The surface covered by the binder lay on a HigA family addiction module antitoxin from an unclassified Brevundimonas, possibly a single domain of the protein. It combined a largely looped stretch near the N-terminus with the faces of neighboring helices, and mixed aromatic, polar and charged side chains. The binder was a 125-residue nanobody.

Target sequence: MKQHRADPIPWDGDYSRFSRPLAHPGEHLRLDYLPEFKLDAQALSRALGLSDDSLVQMLLNEQLSVSLDLASKLGVVFGTSTEYWLNLQASHDQSVVALKHRP

Starting nanobody: QVQLVESGGGSVQAGGSLRLSCAASGNTRYLNIMGWFRQGPGKEREGVASILTSDGSTYYTDSVKGRFTISQDNAKNTIYLQMNSLKPEDTAMYFCAGKDLGGHGSSSGGGTNYWGRGTQVTVSS

All structures and binding outcomes here came from prediction, and none was measured. Numbering runs sequentially along each chain, with no antibody scheme. Each trial was compared with the parent, meaning the best design up to that point. Mutated residues are always the binder's, and their contact partners are the target's. The starting nanobody could not be placed on the target with confidence.

Trial 1 made I33→Y in CDR1, where the isoleucine had no assignable contacts. The variant was predicted to bind worse. With the aromatic ring in place the pose remained uncertain, so no contact could explain the decline.

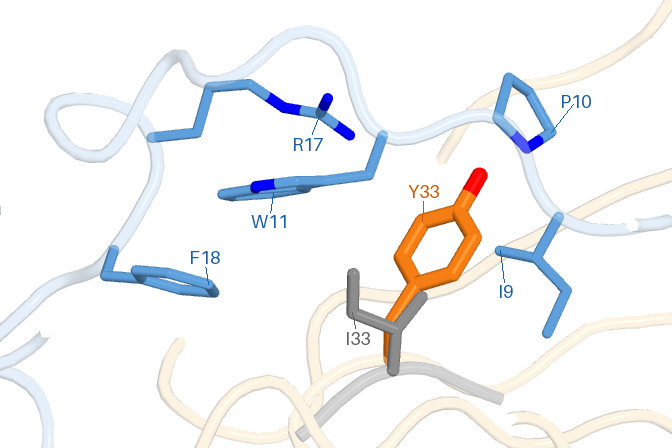
I33→Y near target W11 and F18, with the old side chain gray, the new one orange and target residues blue, as in all close-ups. The close-ups each come from a single predicted structure, whose polar contacts are dashed; only those that persist from model to model count as bonds in the text.

Trial 2 made K99→L in CDR3, trading a positive charge with no known partner for a hydrophobic group. The variant probably bound less strongly, according to the model. It had no reliable placement either.

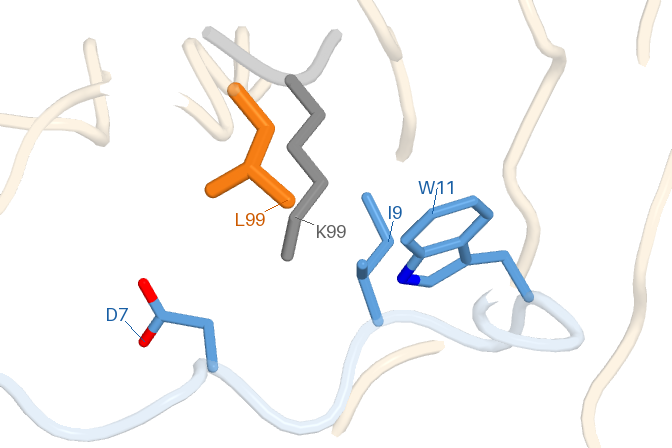
K99→L with target D7, I9 and W11.

Trial 3 returned to the unplaced CDR1 isoleucine with I33→K. Predicted affinity decreased. The pose was still unresolved, and a flexible, charged side chain had served no better than a ring.

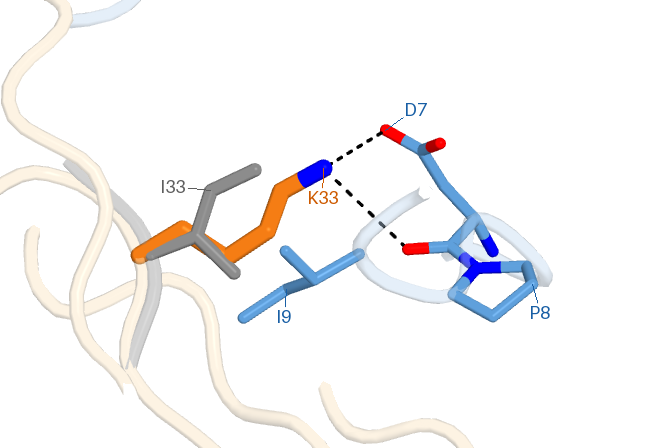
I33→K with target D7, P8 and I9, the old binder laid onto the new pose.

Trial 4 made G102→L, giving a side chain to a CDR3 glycine whose contacts were unknown. The computed result was a probable impairment. Leucine restricts the backbone more than glycine does, but without a dependable pose the cause stayed open.

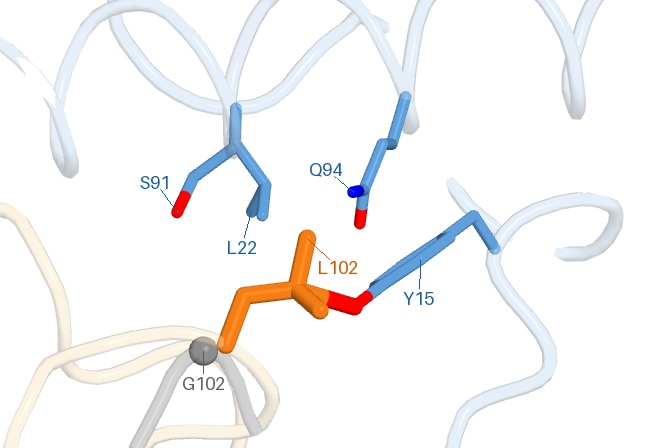
G102→L with target Y15, L22, S91 and Q94, the old binder laid onto the new pose.

Trial 5 made I33→W, again on the unplaced starting design. The variant was predicted to bind the target worse and did not settle on a site. All three replacements were larger than isoleucine, suggesting limited room at this position.

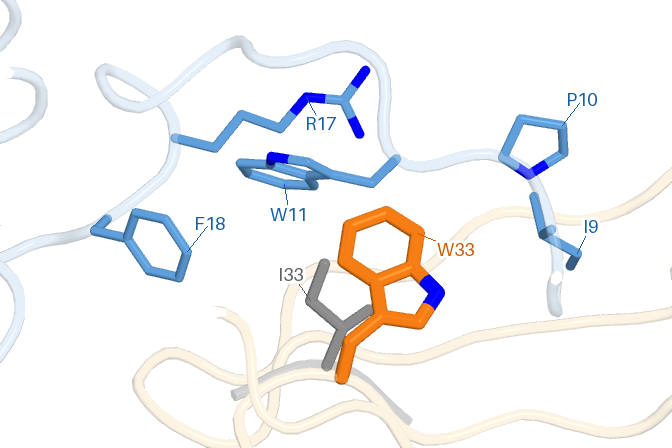
I33→W with target I9, P10, W11, R17 and F18.

Trial 6 made G103→E in CDR3, at another glycine with no known partner. The variant was expected to bind about as strongly as the parent. Neither had a trustworthy pose, so the tie said little about tolerance for an acid. The parent was retained.

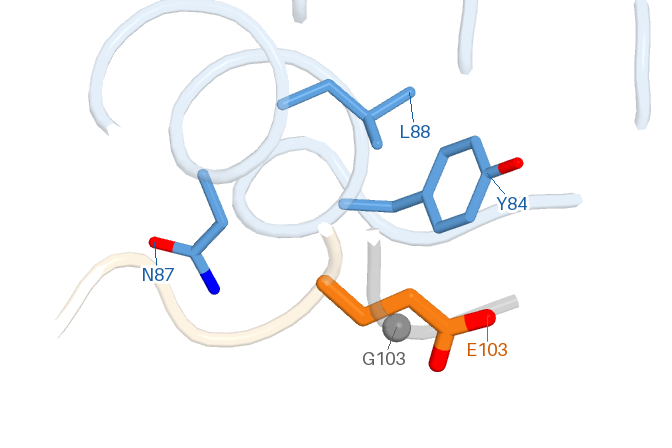
G103→E with target Y84, N87 and L88.

Trial 7 combined S57→K in CDR2 with G110→W in CDR3, neither of which had defined contacts beforehand. Predicted affinity increased, and the variant became the parent. A pose emerged in which W110 lay against target N87, while K57 found no consistent partner. The broad indole may have given the loop a foothold on that helix, though the mutations were never tested separately.

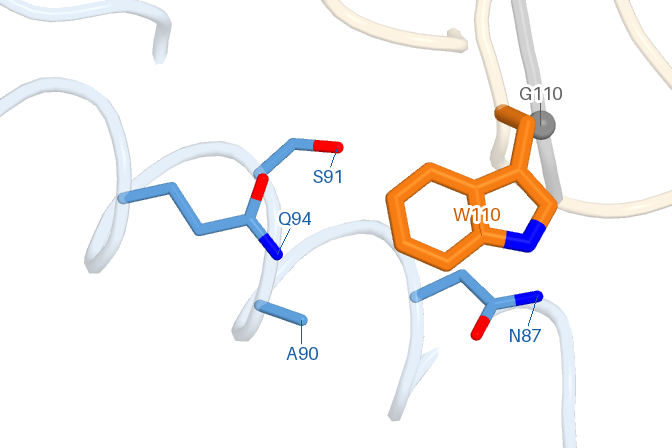
G110→W with target N87, A90, S91 and Q94.

Trial 8 made S54→D in CDR2, where the serine only grazed target F18 and S19. The model indicated a probable improvement, and the mutation was kept. D54 packed against F18 and hydrogen-bonded to S19 and to the backbone of S19 and R20. A carboxylate is a good acceptor for exposed backbone NH groups, which may have secured this loop. The pose also shifted: binder S50 reached target P10 and W11, and binder G103 bonded to S91, while binder H104 left H28 and binder S108 and W110 left N87.

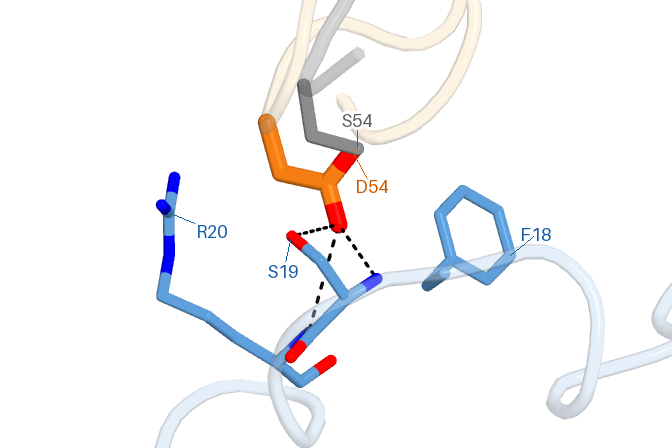
S54→D with target F18, S19 and R20.

Trial 9 made L101→W in CDR3, where the leucine rested against target G13, Y15, F18 and L22. The variant was predicted to bind about equally and was not kept. Tryptophan touched the same residues in a shifted pose. The backbone of binder G102 gained hydrogen bonds to H28 and Y84, and binder Y59 met R17, but binder N32 and D54 came off F18 and S50 lost its bond to P10. The gains and losses may have cancelled.

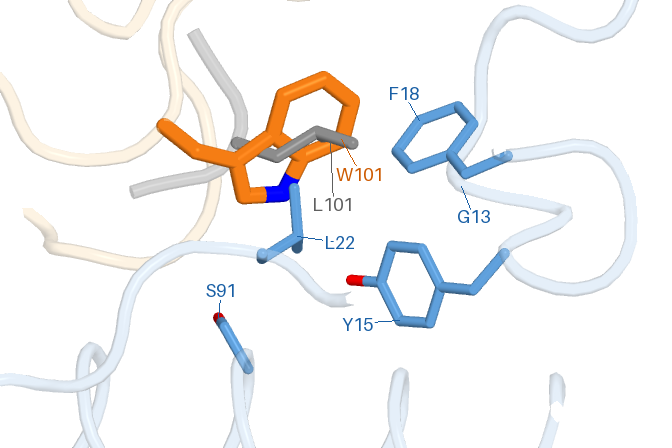
L101→W with target G13, Y15, F18, L22 and S91, the old binder laid onto the new pose.

Trial 10 combined Y30→W in CDR1 with L101→W, H104→F and S107→R in CDR3. Y30 had packed against target A23, E27, H28 and D32 and hydrogen-bonded to D32. L101 sat in its hydrophobic patch, and H104 and S107 had no steady partners. The variant probably bound more strongly, by the prediction, and all four mutations were carried forward.

W30 kept the tyrosine's contacts and added L31. W101 covered Y15, F18 and L22, with a backbone bond to H28. F104 lay across D32, Y33 and E36, whereas R107 only brushed S81 and Y84. As the pose moved, binder N27 bonded to D32, G102 bonded to H28 and Y59 met R17, while binder S50 drew away from I9, P10 and W11. Wider aromatic coverage of the helix carrying target H28 was a plausible cause. No single mutation could be credited, and L101→W alone had been neutral.

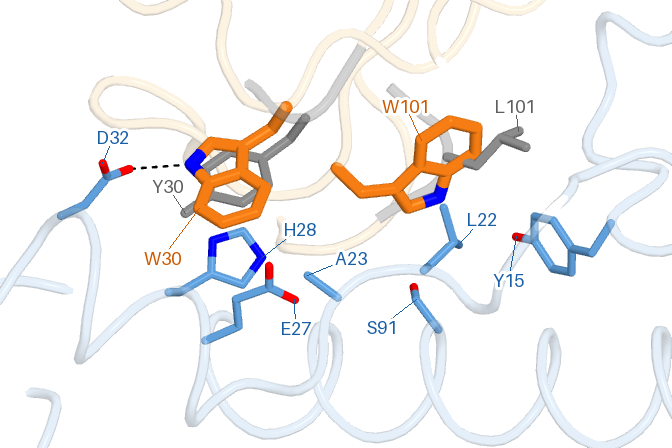
Y30→W and L101→W with target Y15, L22, A23, E27, H28, D32 and S91.

Trial 11 made F104→T, replacing the ring that lay on target D32, Y33 and E36. Computed affinity decreased, and the parent stayed. Threonine instead packed against H28 and hydrogen-bonded to it. Binder K99 gained a salt bridge to D12, but the backbone bonds from W101 to H28 and from G102 to H28 and Y84 disappeared. The ring probably both covered the helix and helped hold CDR3 in position.

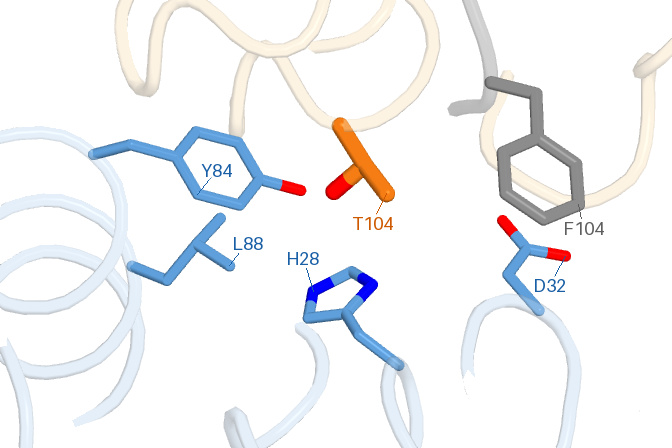
F104→T with target H28, D32, Y84 and L88, the old binder laid onto the new pose.

Trial 12 paired G102→A with S106→R in CDR3. The glycine backbone had bonded to target H28 and Y84, and the serine had skimmed Y84. The prediction was a large impairment. A102 packed against H28 without either bond, and R106 remained peripheral. Binder G103 picked up a bond to Y84, but W101 lost its bond to H28 and W110 came off S91. Even a methyl group may have crowded this close backbone approach, although the arginine could have contributed.

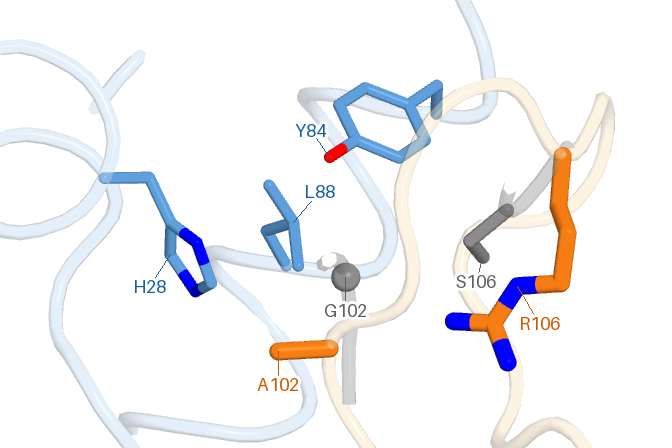
G102→A and S106→R with target H28, Y84 and L88.

Trial 13 made F104→Y, adding a hydroxyl to the ring over target D32, Y33 and E36. The variant was expected to bind about equally and was not adopted. Y104 preserved that packing, reached target F37 and made a backbone bond to D32. Set beside the threonine result, this suggested that the ring mattered and the hydroxyl added little.

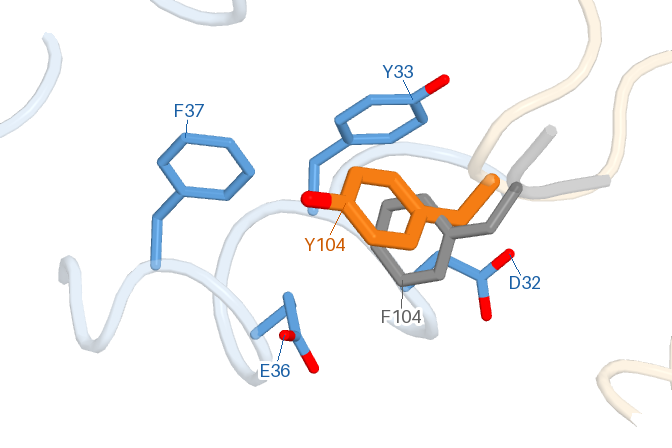
F104→Y with target D32, Y33, E36 and F37.

Trial 14 made N32→M in CDR1, where the asparagine packed against target F18. The variant was predicted to bind more strongly and became the parent. M32 made only glancing contact with F18 and L22, so the contacts did not explain the gain. Removing a polar amide from the edge of a hydrophobic patch was one possibility.

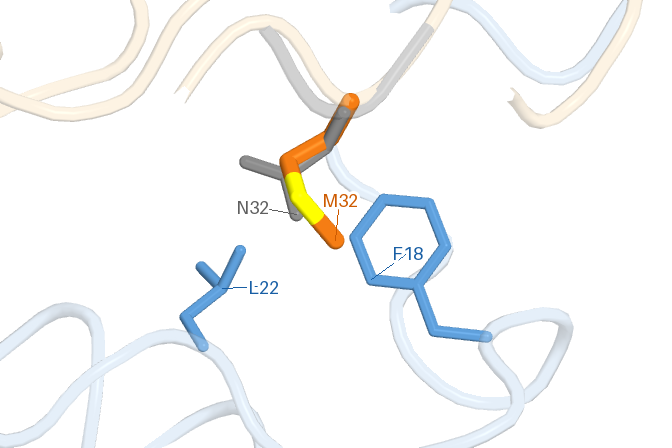
N32→M with target F18 and L22.

Trial 15 combined S50→R in CDR2 with S106→G in CDR3. In the parent, S50 sat against target W11 and S106 lightly touched Y84. Predicted affinity fell. R50 still met W11 but brought its positive charge close to target R17, and G106 stayed marginal. Binder M32 settled onto F18, while Y59 lost P10 and R17. Charge repulsion was a likely contributor, though this trial could not separate the two mutations.

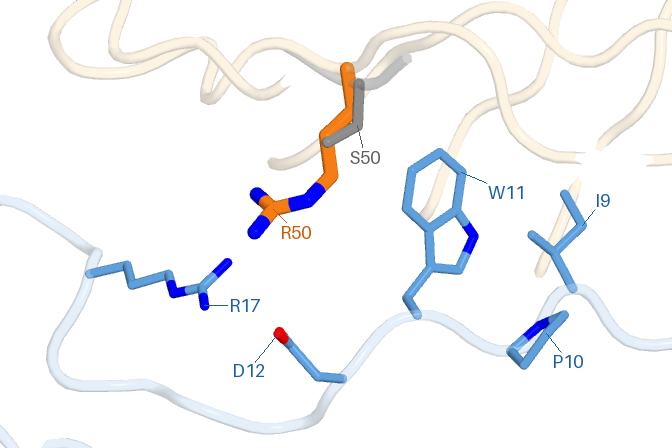
S50→R with target I9, P10, W11, D12 and R17.

Trial 16 made S50→R alone, again replacing the serine against target W11. The model indicated a probable impairment. The arginine packed against I9 and W11 and bonded to the P10 backbone, and binder M32 again met F18. However, R50 remained near R17, and binder K99 lost its bond to the W11 backbone. The arginine was thus sufficient for a decline, probably because repulsion and bulk outweighed its added contacts.

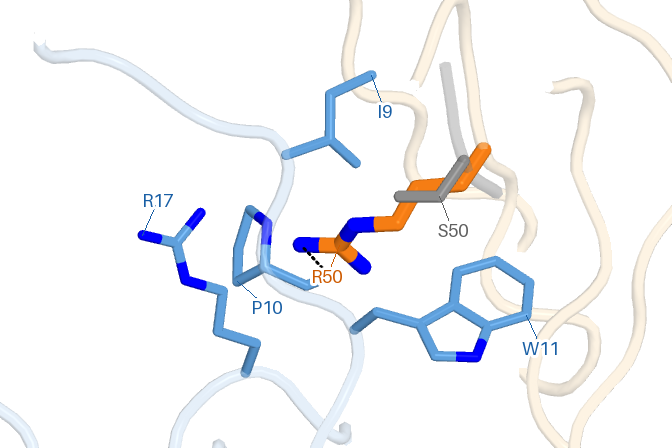
S50→R with target I9, P10, W11 and R17.

Trial 17 paired S50→L with G103→D. The serine had contacted target W11, and the CDR3 glycine had grazed D32 and Y84. The variant was predicted to bind far worse. It could no longer be placed reliably. Leucine might have crowded W11, or aspartate might have been repelled by D32 or strained the loop, but neither mutation could be singled out.

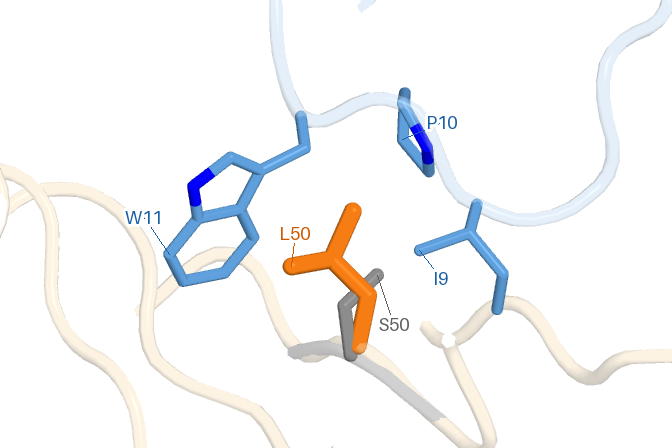
S50→L with target I9, P10 and W11, the variant laid onto the earlier design's pose.

Trial 18 made G102→T, at the glycine whose backbone bonded to target H28 and Y84. The variant was expected to bind much less strongly. Like alanine, threonine packed against H28 and made neither bond. The disturbance spread: binder I33 moved from F18 to P10, L52 left R17 and F104 left E36. This single mutation supported the inference that position 102 had no room for a side chain.

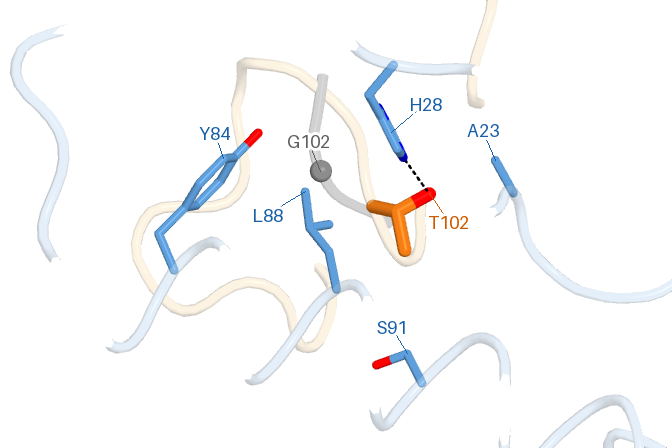
G102→T with target A23, H28, Y84, L88 and S91.

Trial 19 made G98→M at the base of CDR3, where the glycine was only just in contact with target W11. Computed affinity dropped sharply. Methionine gained no real packing on W11, and although binder M32 met L22, K99 lost its bond to the W11 backbone. The added bulk may have distorted the base of the loop, but the contact changes were small for so large a loss.

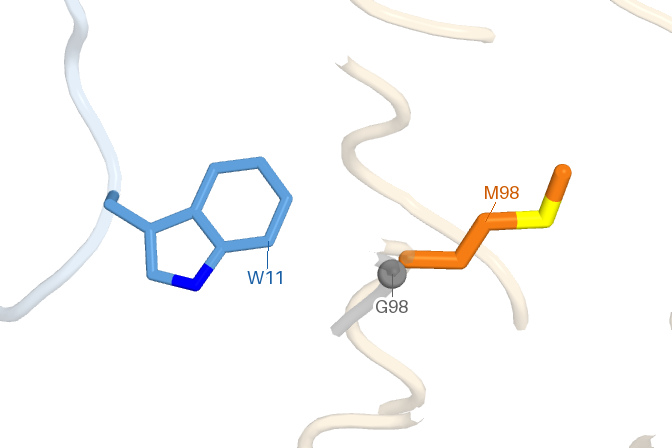
G98→M with target W11.

The best design overall was the parent from trial 14, carrying Y30→W, N32→M, S54→D, S57→K, L101→W, H104→F, S107→R and G110→W. It had a confidently modelled interface and was predicted to bind far better than the start.

Final nanobody: QVQLVESGGGSVQAGGSLRLSCAASGNTRWLMIMGWFRQGPGKEREGVASILTDDGKTYYTDSVKGRFTISQDNAKNTIYLQMNSLKPEDTAMYFCAGKDWGGFGSRSGWGTNYWGRGTQVTVSS

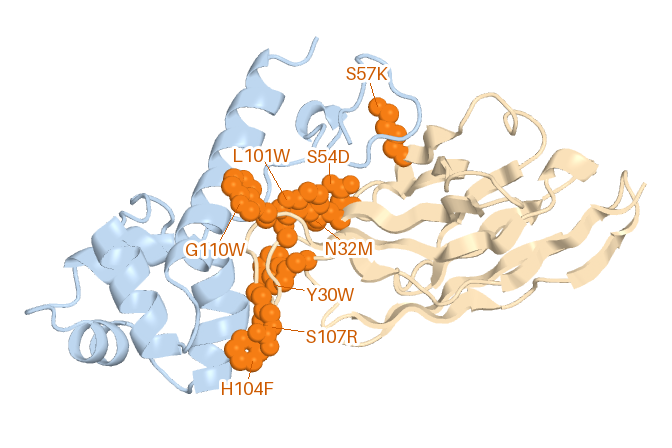
The final complex, with the target pale blue, the binder pale orange and side chains that differ from the start as orange spheres.

The predictions favored a binder that enclosed target W11 and laid aromatic rings over the nearby helices. Binder I33, F37, S50, A97 and K99 surrounded W11, with N113 hydrogen-bonding to it and K99 also forming a salt bridge to target D12. Binder L52 and Y59 covered target R17, and an aspartate at 54 suited the loop at target S19. Leucine or tryptophan at 101 fitted the patch of target Y15, F18 and L22, with methionine preferred to asparagine at 32 alongside it.

On the helix bearing target H28 and D32, the favored design had tryptophan at 30, phenylalanine at 104 (tyrosine did as well), and N27 and R29 as polar partners for D32. Glycine at 102 let the backbone reach target H28 and Y84. Binder W110 covered target N87, A90 and S91, supported by backbone bonds from S108 and G109. The predictions argued against side chains at 102, bulk at 98, larger residues at 33, a small polar residue at 104, and a positive charge at 50 beside target R17.